# Reshaping a minibinder against a tyrosine-rich face of a ParB/Srx-family domain

The most distinctive residue of this site is an aspartate: it closes a run of four consecutive tyrosines, one negative charge at the end of an aromatic strip. The target is the ParB/Srx family N-terminal domain-containing protein from Bacillaceae, and the sequence used may be one domain of it.

Target sequence: MKIEIDYSGWKFYDDIVREYGDYYYYDYGVNTVYVDDIIGLSYEGVLSQEKLDRLSKSIKENGYYFKRYQDLHLVLMPNGFYSVCSGGNHRPYLAKKLGIKKIKCAMEILIPKNILTEEQIKKCEDIDPVNTDHPYFRQLCEEYNLLPKQMRVNLNYTL

The binder is a 72-residue minibinder.

Starting binder sequence: QLLYKEPIIINYRGYILYVYVYGLNRYGEHRVKIVYIDKKGRERTRQFYLPEAELDNLEEQVKAFAKKIGLN

Predicted structure:
């Protein structure tokens, strides 16, 4: 069966994140995520039939394996769901269609500025910009319960 | 986390691209965020990741990305 491009049921990154206002990112690293928790692609029109066909064939012949899992960039949002923010869109798209339950990616965590105190914002602004994985961002994720939790239930979530 | 205080402004095929460059991640890449107004008048944000070695070619890389995402 040929896998066709169909954006119904997907959300798109800039539409999703607009609700959070200004934010910081914490560079979490490579992680494994449930495909069912990935609700967004980077933008409508991002998928290529040629790439879907090539990747589908590669998965059928070689299994679900990628040399660089970090070429897929997912952002974890405060509601516990993920969106693709840049490249790698064909991976989660095909994973859903093929019934693959978990995939690896480069993961970043969105930290909305509006949940932070003025003191916390000042500390973030004082961090050297080349330190996107600085421990303070991890500390904020822990404080505000933003880290990935496989068993966490997102009450009141609406797709 | 921005490397530059002000966005870099790049004109591409009638679009004005406001370009924000972030610090390096653990993979040696800068997140590059592009903000522009689309043909329907909506503000759009798109992102790509730029290897550290390509920072000297930022404008070329931004224009290549703009072409890839369909800004014509």
């Amino acid at each position: 069966m040929k896998i066709e491009i169909d954006y119904s049921g997907w959300k798109f990154y800039d539409d999703i994140v607009r609700e959070y206002g200004d934010y910081y990112y914490y560079d979490y690293g490579v992680n494994t995520v449930y495909v069912d928790d990935i609700i967004g692609l980077s933008y409508e029109g991002v998928l290529s039939q040629e790439k879907l066909d090539r990747l589908s064939k590669s998965i059928k012949e070689n299994g679900y394996y990628f040399k660089r899992y970090q070429d897929l960039h997912l952002v974890l949002m405060p509601n516990g769901f993920y969106s693709v923010c840049s490249g790698g869109n064909h991976r989660p798209y095909l994973a859903k269609k093929l019934g693959i339950k978990k995939i690896k990616c480069a993961m970043e965590i969105l930290i909305p500025k509006n949940i932070l105190t003025e003191e916390q914002i000042k500390k973030c602004e004082d961090i050297d910009p080349v330190n996107t994985d600085h421990p303070y961002f991890r500390q904020l994720c822990e404080e505000y319960n933003l880290l990935p939790k496989q068993m966490r239930v997102n009450l009141n979530y609406t797709l | 986390q921005l490397l530059y205080k002000e966005p870099i402004i790049i004109n591409y095929r009638g679009y004005i691209l406001y370009v924000y460059v972030y610090g390096l991640n653990r993979y040696g890449e800068h997140r590059v965020k592009i903000v522009y107004i689309d043909k329907k008048g909506r503000e759009r944000t798109r992102q790509f990741y730029l290897p550290e070695a390509e920072l000297d070619n930022l404008e070329e890389q931004v224009k290549a990305f703009a072409k890839k995402i369909g800004l014509n």

The aspartate is the target's Asp27, following Tyr23 to Tyr26. In the starting model, the binder's Arg26 forms a salt bridge with it. Nearby, the binder's Tyr27 reaches Val30, Gln70 and Ala106 of the target, and its Arg31 pairs with Glu108. A binder strand from Arg42 to Tyr49 runs past target residues Asp14, Tyr13, Cys85 and Ser86.

Every structure and every binding outcome here is computed, not measured. Each candidate is a change to the template, meaning the running best design, and replaces it only if predicted to bind better.

## Candidate 1: aspartate in place of Tyr27, histidine in place of Tyr49

This candidate puts aspartate in place of Tyr27 and histidine in place of Tyr49. All told, the double variant is predicted to bind the target much more weakly, so the template stays. In the template, the Tyr27 side chain hydrogen-bonds to the backbone of the target's Val30 and lies against Val30, Gln70 and Ala106. Tyr49 covers His73, Cys85 and Ser86 and hydrogen-bonds to Glu108. The model finds no reliable placement for the variant, so its new contacts cannot be read. Both replacements are smaller than tyrosine, which may leave the site less well covered, but the two effects cannot be separated.

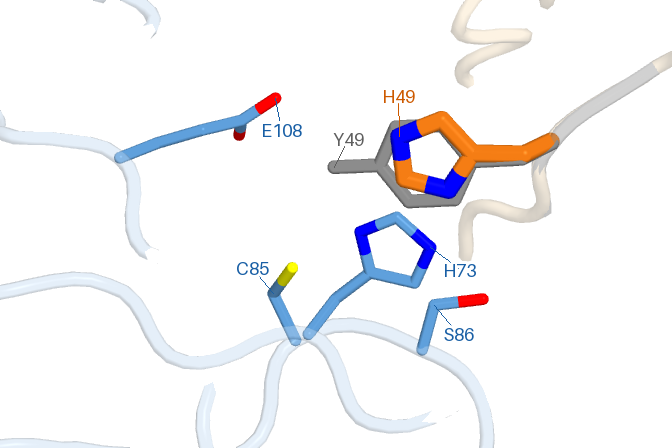
Histidine (orange) in place of the binder's Tyr49 (gray), laid onto the earlier design's pose, with target residues His73, Cys85, Ser86 and Glu108 in blue. These views use one predicted model apiece and draw its polar contacts as dashes; some don't hold up in repeat predictions, and the text doesn't count them.

## Candidate 2: leucine in place of Arg26

Here leucine takes the place of Arg26, in the loop facing the target's Asp27. Taken on its own, the change appears, by prediction, to disfavor binding strongly, and the template is kept. Arg26 forms a salt bridge with Asp27, and its side chain also hydrogen-bonds to the backbone of Asp27 and Tyr28. Leucine has neither charge nor polar groups, so the likely reason is that Asp27 loses its partner. The variant's own position is too uncertain to describe.

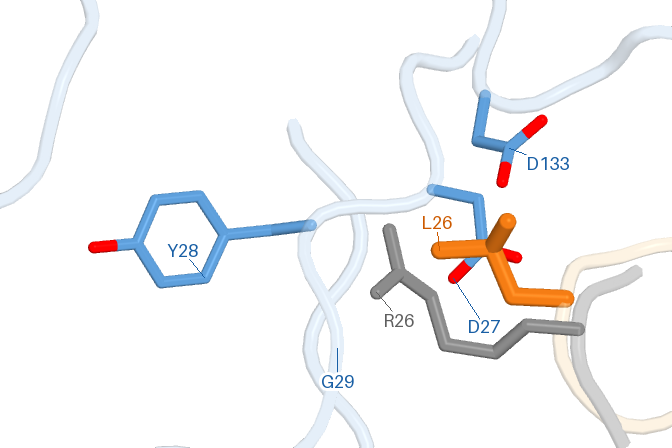
Leucine in place of the binder's Arg26, laid onto the earlier design's pose, with target residues Asp27, Tyr28, Gly29 and Asp133.

## Candidate 3: isoleucine in place of Thr45, glutamate in place of Gln47

Two changes in the same strand come together: isoleucine in place of Thr45 and glutamate in place of Gln47. Once both are made, the binder is predicted to grip the target more tightly than the running best does, and both are carried forward. Thr45 offers a backbone hydrogen bond to the target's Asp14; Ile45 rests against Asp14 instead. Gln47 touches Tyr13 and hydrogen-bonds to the backbone of Cys85; Glu47 gives up the Cys85 bond and gains one to Tyr13. The backbone hydrogen bond from position 47 to Ser86 remains. The new polar link to Tyr13 may help, but nothing here says which change matters more.

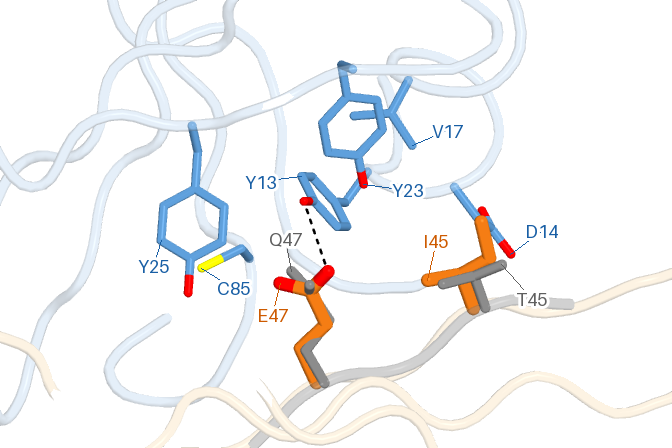
Glutamate in place of the binder's Gln47 and isoleucine in place of Thr45, with target residues Tyr13, Asp14, Val17, Tyr23, Tyr25 and Cys85.

## Candidate 4: histidine in place of Tyr27

Histidine now replaces Tyr27 alone. If this change is made, binding to the target is likely to be much poorer, according to the prediction, and Tyr27 stays. The tyrosine hydrogen-bonds to the backbone of Val30 and lies against Gln70 and Ala106. His27 instead sits against Tyr69 and hydrogen-bonds to Gln70. The binder's Arg26 shifts too, adding a salt bridge with Asp133 while losing contact with Gly29. Histidine is a smaller ring than tyrosine, and probably cannot fill the same space.

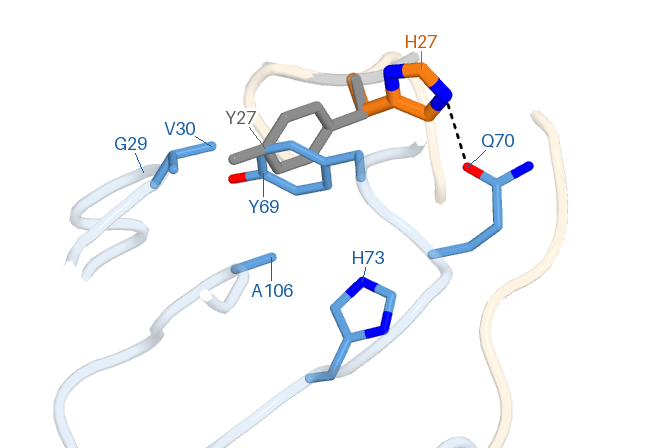
Histidine in place of the binder's Tyr27, with target residues Gly29, Val30, Tyr69, Gln70, His73 and Ala106.

## Candidate 5: glutamine in place of Glu43

The binder is changed by glutamine in place of Glu43, a swap of nearly equal size that removes a negative charge. What follows for binding is, by prediction, a large impairment, and Glu43 is retained. The recorded contact is a backbone hydrogen bond from Glu43 to the target's Arg18, which glutamine could in principle also make. The loss of a negative charge close to a positive one is therefore the likelier reason. No trustworthy placement emerges for the variant to test this.

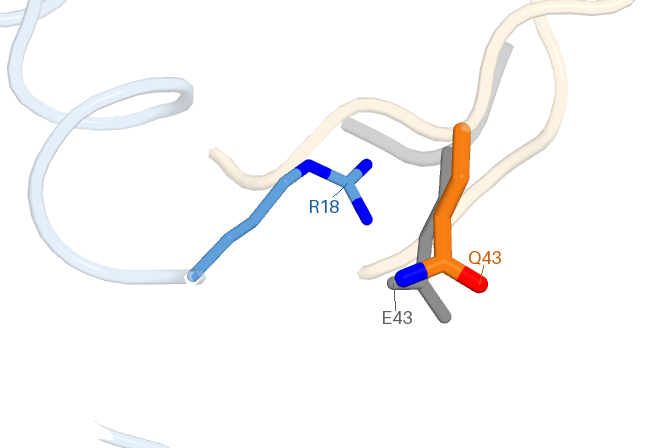
Glutamine in place of the binder's Glu43, with target residue Arg18.

## Candidate 6: glutamine in place of Tyr49

This candidate has glutamine in place of Tyr49. All told, the variant is predicted to bind the target more weakly, and the tyrosine stays. Tyr49 spans His73, Cys85 and Ser86 and hydrogen-bonds to Glu108. Gln49 keeps only His73 from that set as a packing partner, plus a hydrogen bond to Ser86, while neighboring Glu47 loses its backbone hydrogen bond to Ser86. A plausible reason is that a slim polar chain covers less of this patch than an aromatic ring.

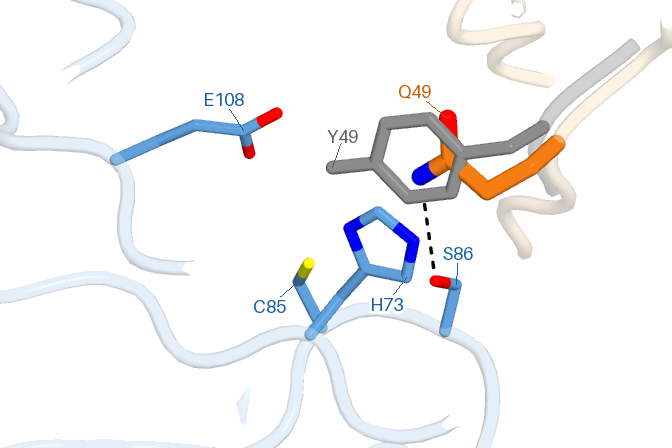
Glutamine in place of the binder's Tyr49, with target residues His73, Cys85, Ser86 and Glu108.

## Candidate 7: phenylalanine in place of Glu47

Phenylalanine takes the place of Glu47. Taken on its own, the change appears to disfavor binding in the model, and Glu47 stays. The new ring touches Tyr13 and Val17 and the backbone hydrogen bond to Ser86 survives, but the hydrogen bond to Tyr13 is gone. Elsewhere the binder gains a hydrogen bond from Glu29 to His73 and a salt bridge from Glu43 to Arg18. These evidently do not compensate; the lost polar contact with Tyr13 may be worth more than the added bulk.

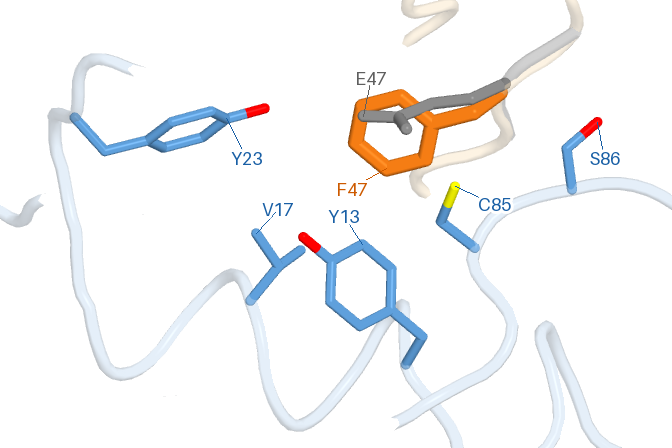
Phenylalanine in place of the binder's Glu47, with target residues Tyr13, Val17, Tyr23, Cys85 and Ser86.

## Candidate 8: leucine in place of Arg26, on the current template

Leucine in place of Arg26 returns, now with Ile45 and Glu47 in the background. Once it is made, the binder is predicted to grip the target far more loosely than the running best does, so Arg26 remains. The arginine's salt bridge with Asp27 and its hydrogen bonds to the backbone of Asp27 and Tyr28 are as before, and again the variant has no dependable pose. The same inference applies: an uncharged side chain leaves Asp27 unpaired.

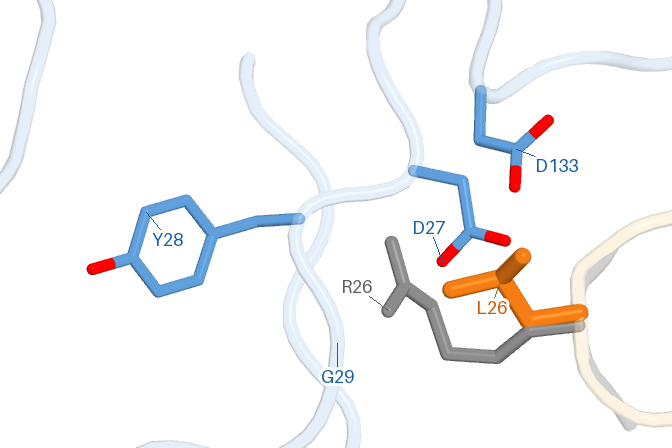
Leucine in place of the binder's Arg26, laid onto the earlier design's pose, with target residues Asp27, Tyr28, Gly29 and Asp133.

## Candidate 9: serine in place of Arg31

Serine replaces Arg31, in a strand crossing the target's tyrosines. If this change is made, binding is predicted to be much poorer, and the template is unchanged. Arg31 lies against Tyr25 and forms a salt bridge with Glu108. Serine is short and uncharged, so it probably can do neither. The model gives no dependable view of what replaces those contacts.

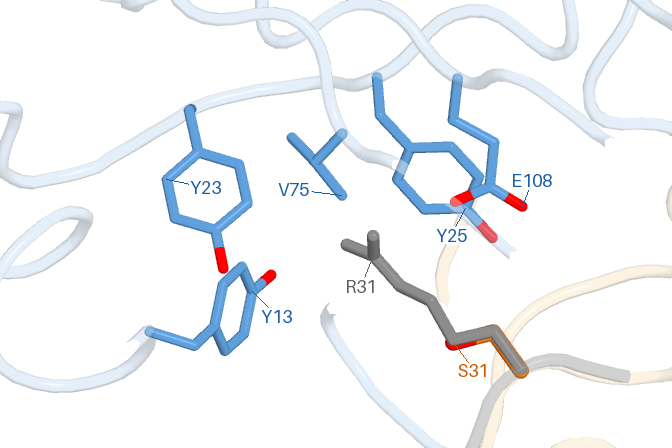
Serine in place of the binder's Arg31, laid onto the earlier design's pose, with target residues Tyr13, Tyr23, Tyr25, Val75 and Glu108.

## Candidate 10: valine in place of Leu3

The binder is changed by valine in place of Leu3, in the loop near its start. What follows for binding is, by prediction, a severe impairment, and Leu3 stays for now. Leu3 rests on the target's Pro129; Val3 hardly reaches it. Meanwhile Gly23 gains a backbone hydrogen bond to Tyr25, and Glu43 gains a salt bridge with Arg18. Losing one small contact while gaining two others does not explain so large a drop.

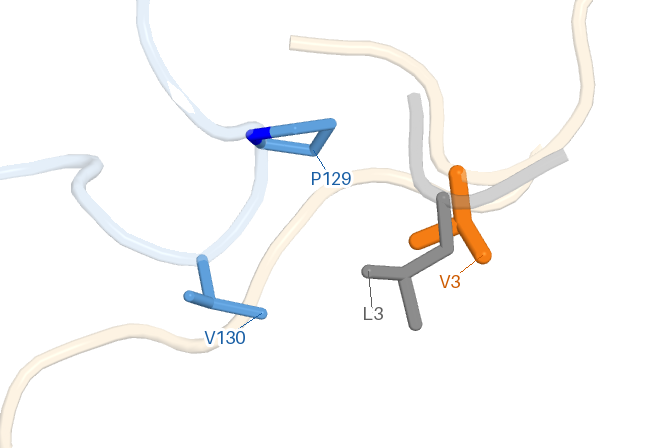
Valine in place of the binder's Leu3, with target residues Pro129 and Val130.

## Candidate 11: serine in place of Gly23, arginine in place of Tyr49

Serine in place of Gly23 is combined with arginine in place of Tyr49. All told, the double variant is predicted to bind the target much more weakly, and neither change is kept. Gly23 only grazes Tyr25, Pro129, Val130 and Thr132, whereas Tyr49 has broad contact with His73, Cys85, Ser86 and Glu108. Losing the aromatic ring is a possible cause, but the changes were not tried separately, and the variant's pose is unreliable.

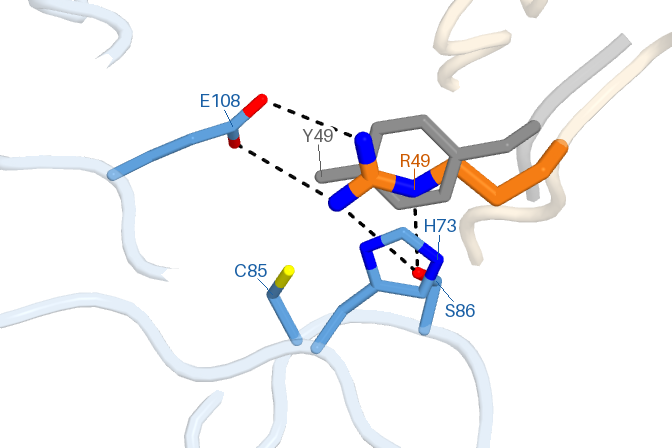
Arginine in place of the binder's Tyr49, with target residues His73, Cys85, Ser86 and Glu108.

## Candidate 12: phenylalanine in place of Ile69

Phenylalanine goes in place of Ile69, on the binder's helix. Taken on its own, it appears to disfavor binding in the prediction, and Ile69 stays. Both side chains rest against the target's Tyr43, so the contacts do not show what is lost. The larger ring may simply fit less comfortably.

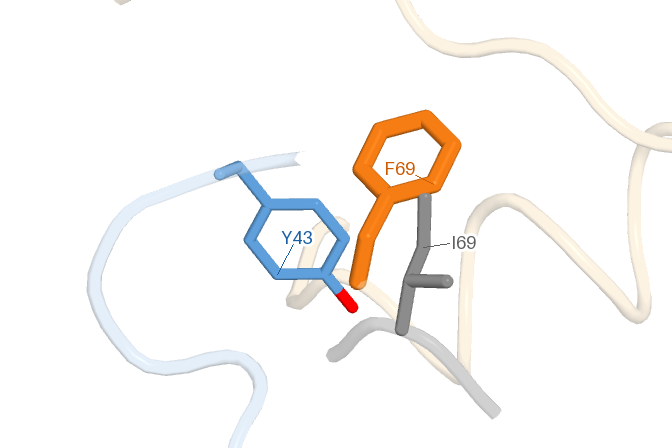
Phenylalanine in place of the binder's Ile69, with target residue Tyr43.

## Candidate 13: tyrosine in place of Gln1

Tyrosine replaces Gln1, the binder's first residue. Once this is made, the binder is predicted to grip the target far more loosely than the running best does, so Gln1 is kept. Gln1 lies against Tyr24 alone. Tyr1 touches Tyr24, Ile127, Pro129, Asn131, Thr132 and Phe137, and its side chain hydrogen-bonds to the backbone of Pro129 and Asn131. The contacts leave the result unexplained: more of them do not bring a better prediction.

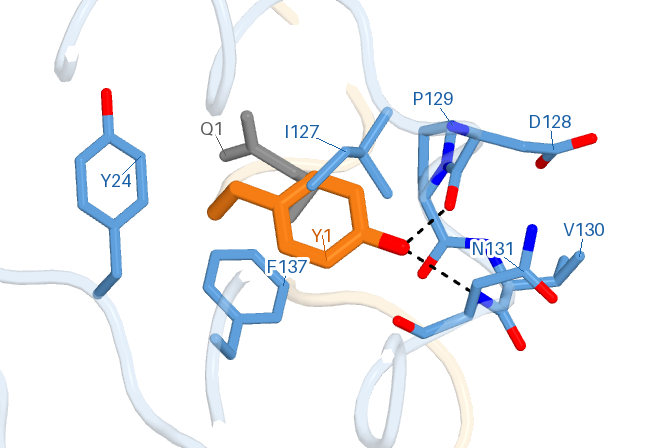
Tyrosine in place of the binder's Gln1, with target residues Tyr24, Ile127, Asp128, Pro129, Val130, Asn131 and Phe137.

## Candidate 14: threonine in place of Leu24

Threonine replaces Leu24, in the loop before Arg26. If this change is made, binding is likely to be poorer, the model suggests, and Leu24 remains. Its backbone pairs with the backbone of Val130 and Thr132 and makes a further hydrogen bond to Thr132. With threonine, only that last bond persists. The swap from a nonpolar to a polar side chain may disturb the loop, though this is tentative.

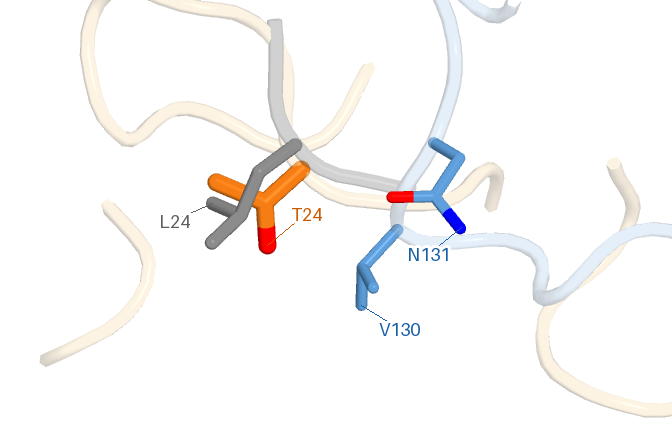
Threonine in place of the binder's Leu24, with target residues Val130 and Asn131.

## Candidate 15: glutamine in place of Leu3

The binder is changed by glutamine in place of Leu3. What follows for binding is a predicted enhancement, and Gln3 is carried forward. Like valine at this position, glutamine has almost no contact with Pro129, so that loss cannot by itself decide the outcome. Elsewhere, Ile45 gains a backbone hydrogen bond to Asp14 and Glu47 gains a hydrogen bond to Tyr25. Why glutamine prompts these gains is not clear from the contacts.

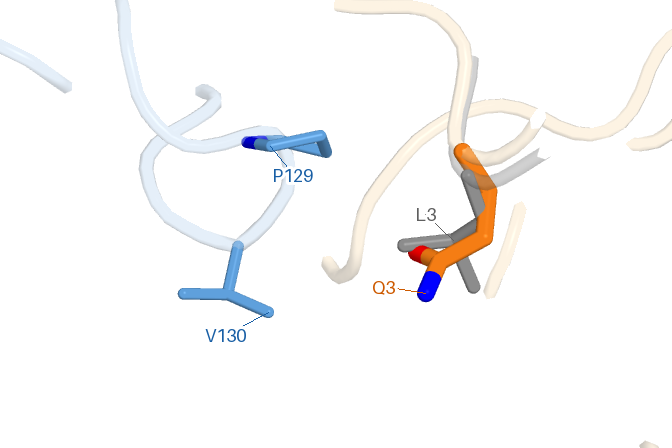
Glutamine in place of the binder's Leu3, with target residues Pro129 and Val130.

## Candidate 16: threonine in place of Arg26, methionine in place of Ile69

Threonine in place of Arg26 is paired with methionine in place of Ile69. All told, the double variant is predicted to bind the target much more weakly, and the template stands. Arg26 brings its salt bridge with Asp27; Ile69 brings its contact with Tyr43. Threonine has no charge to offer Asp27, which probably contributes, but methionine's share is unknown and the pose is not dependable.

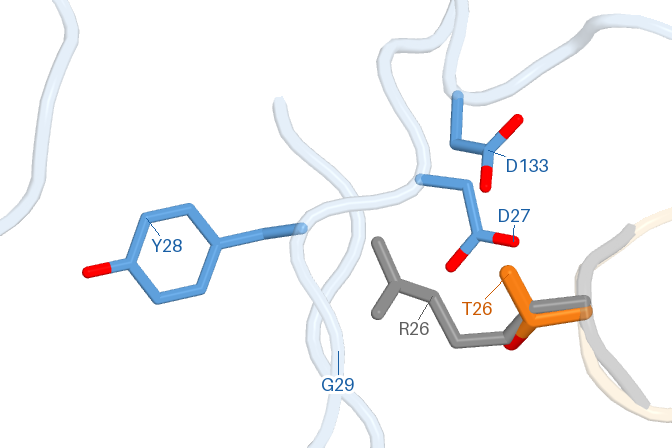
Threonine in place of the binder's Arg26, laid onto the earlier design's pose, with target residues Asp27, Tyr28, Gly29 and Asp133.

## Candidate 17: leucine in place of Arg31

Leucine takes the place of Arg31. Taken on its own, the change appears, by prediction, to disfavor binding strongly, and Arg31 stays. Leucine is bulkier than the serine tried earlier but equally uncharged, so the salt bridge with Glu108 is the likely common loss. The variant's placement is again unresolved.

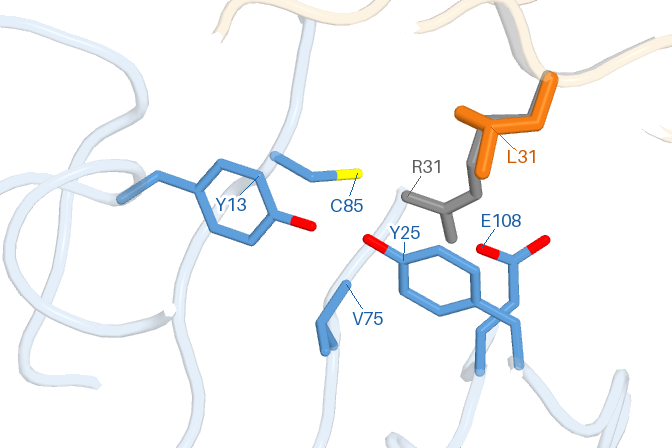
Leucine in place of the binder's Arg31, laid onto the earlier design's pose, with target residues Tyr13, Tyr25, Val75, Cys85 and Glu108.

## Candidate 18: methionine in place of Glu29, valine in place of Ile45

Methionine in place of Glu29 comes with valine in place of Ile45. Once both are made, the binder is predicted to grip the target more loosely than the running best does, and neither is adopted. At the changed positions the contacts hold: residue 29 still touches Tyr69, and residue 45 still meets Asp14. The losses are at Tyr27, whose hydrogen bonds to the Val30 backbone and to Tyr69 disappear, while Arg26 gains a salt bridge with Asp133. Which change is responsible remains open.

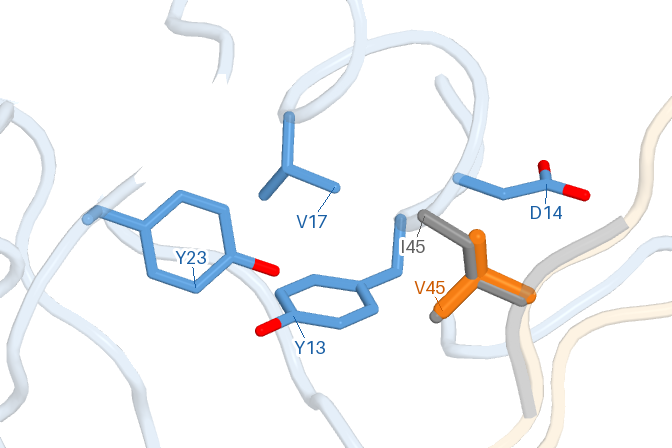
Valine in place of the binder's Ile45, with target residues Tyr13, Asp14, Val17 and Tyr23.

## Candidate 19: phenylalanine in place of Tyr49

Phenylalanine replaces Tyr49, removing only a hydroxyl. If this change is made, binding to the target is likely to be better, by prediction, and Phe49 is carried forward. The ring still covers His73, Cys85 and Ser86 but gives up the hydrogen bond to Glu108. Around it, Arg26 gains a salt bridge with Asp133 and Tyr27 settles against Val30 and Gln70, while a few hydrogen bonds from Leu24, Arg26 and Tyr27 are lost. A nonpolar aromatic ring may suit this patch better than one with a polar group to satisfy.

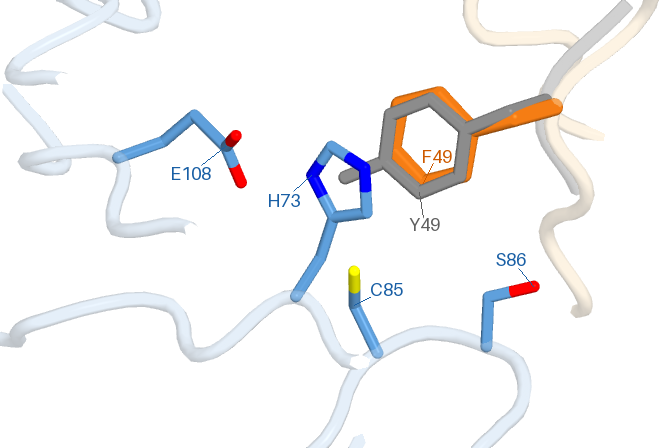
Phenylalanine in place of the binder's Tyr49, with target residues His73, Cys85, Ser86 and Glu108.

## The best design

The best design is this last template, carrying Gln3, Ile45, Glu47 and Phe49. It is predicted to bind far better than the starting design, with a confidently modelled interface.

Final binder sequence: QLQYKEPIIINYRGYILYVYVYGLNRYGEHRVKIVYIDKKGRERIREFFLPEAELDNLEEQVKAFAKKIGLN

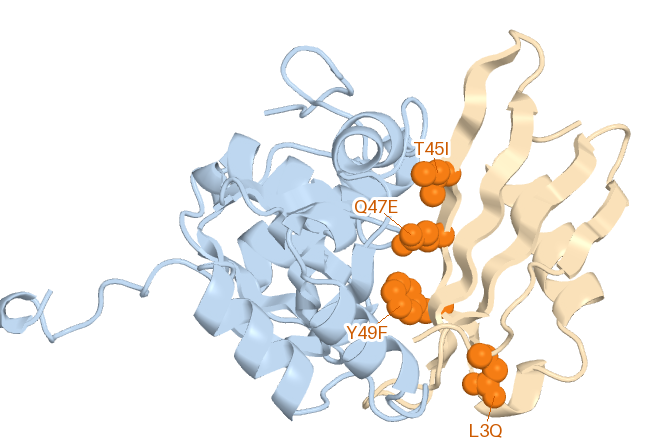
The whole final complex, with the target in pale blue, the binder in pale orange, and the side chains that differ from the start as orange spheres.

## What this target wants from a binder

The predictions favor a binder that answers the target's acids with arginine. Arg26 serves Asp27, and in the final model Asp133 as well; leucine fails there twice, and threonine fails in company with another change. Arg31 serves Glu108, and neither serine nor leucine replaces it. Arg44 and Arg46 both pair with Asp14 and were never varied, so their value is presumed. Near the target's Arg18 the need reverses: Glu43 should keep its negative charge.

Aromatic side chains matter at two places. Position 27 favors tyrosine; histidine is much poorer, and aspartate fails only as part of a pair. Position 49 favors phenylalanine over tyrosine, and tyrosine over glutamine, against His73, Cys85 and Ser86. Arginine and histidine also look unpromising there, though each was tried only alongside another change.

Between these, Glu47 is preferred to phenylalanine beside Tyr13. Its advantage over glutamine is less certain, because it arrived together with Ile45. Valine at 45 likewise remains unresolved, having been tested only with methionine at 29.

At the edges, the predictions favor keeping Gln1, Leu24 and Ile69. Position 3 favors glutamine over leucine and disfavors valine, for reasons the contacts do not reveal. The broader caution comes from tyrosine at position 1: avoid judging a change by how much it touches. Charge matched to the target's own, and aromatic rings where the surface accepts them, are the better guides here.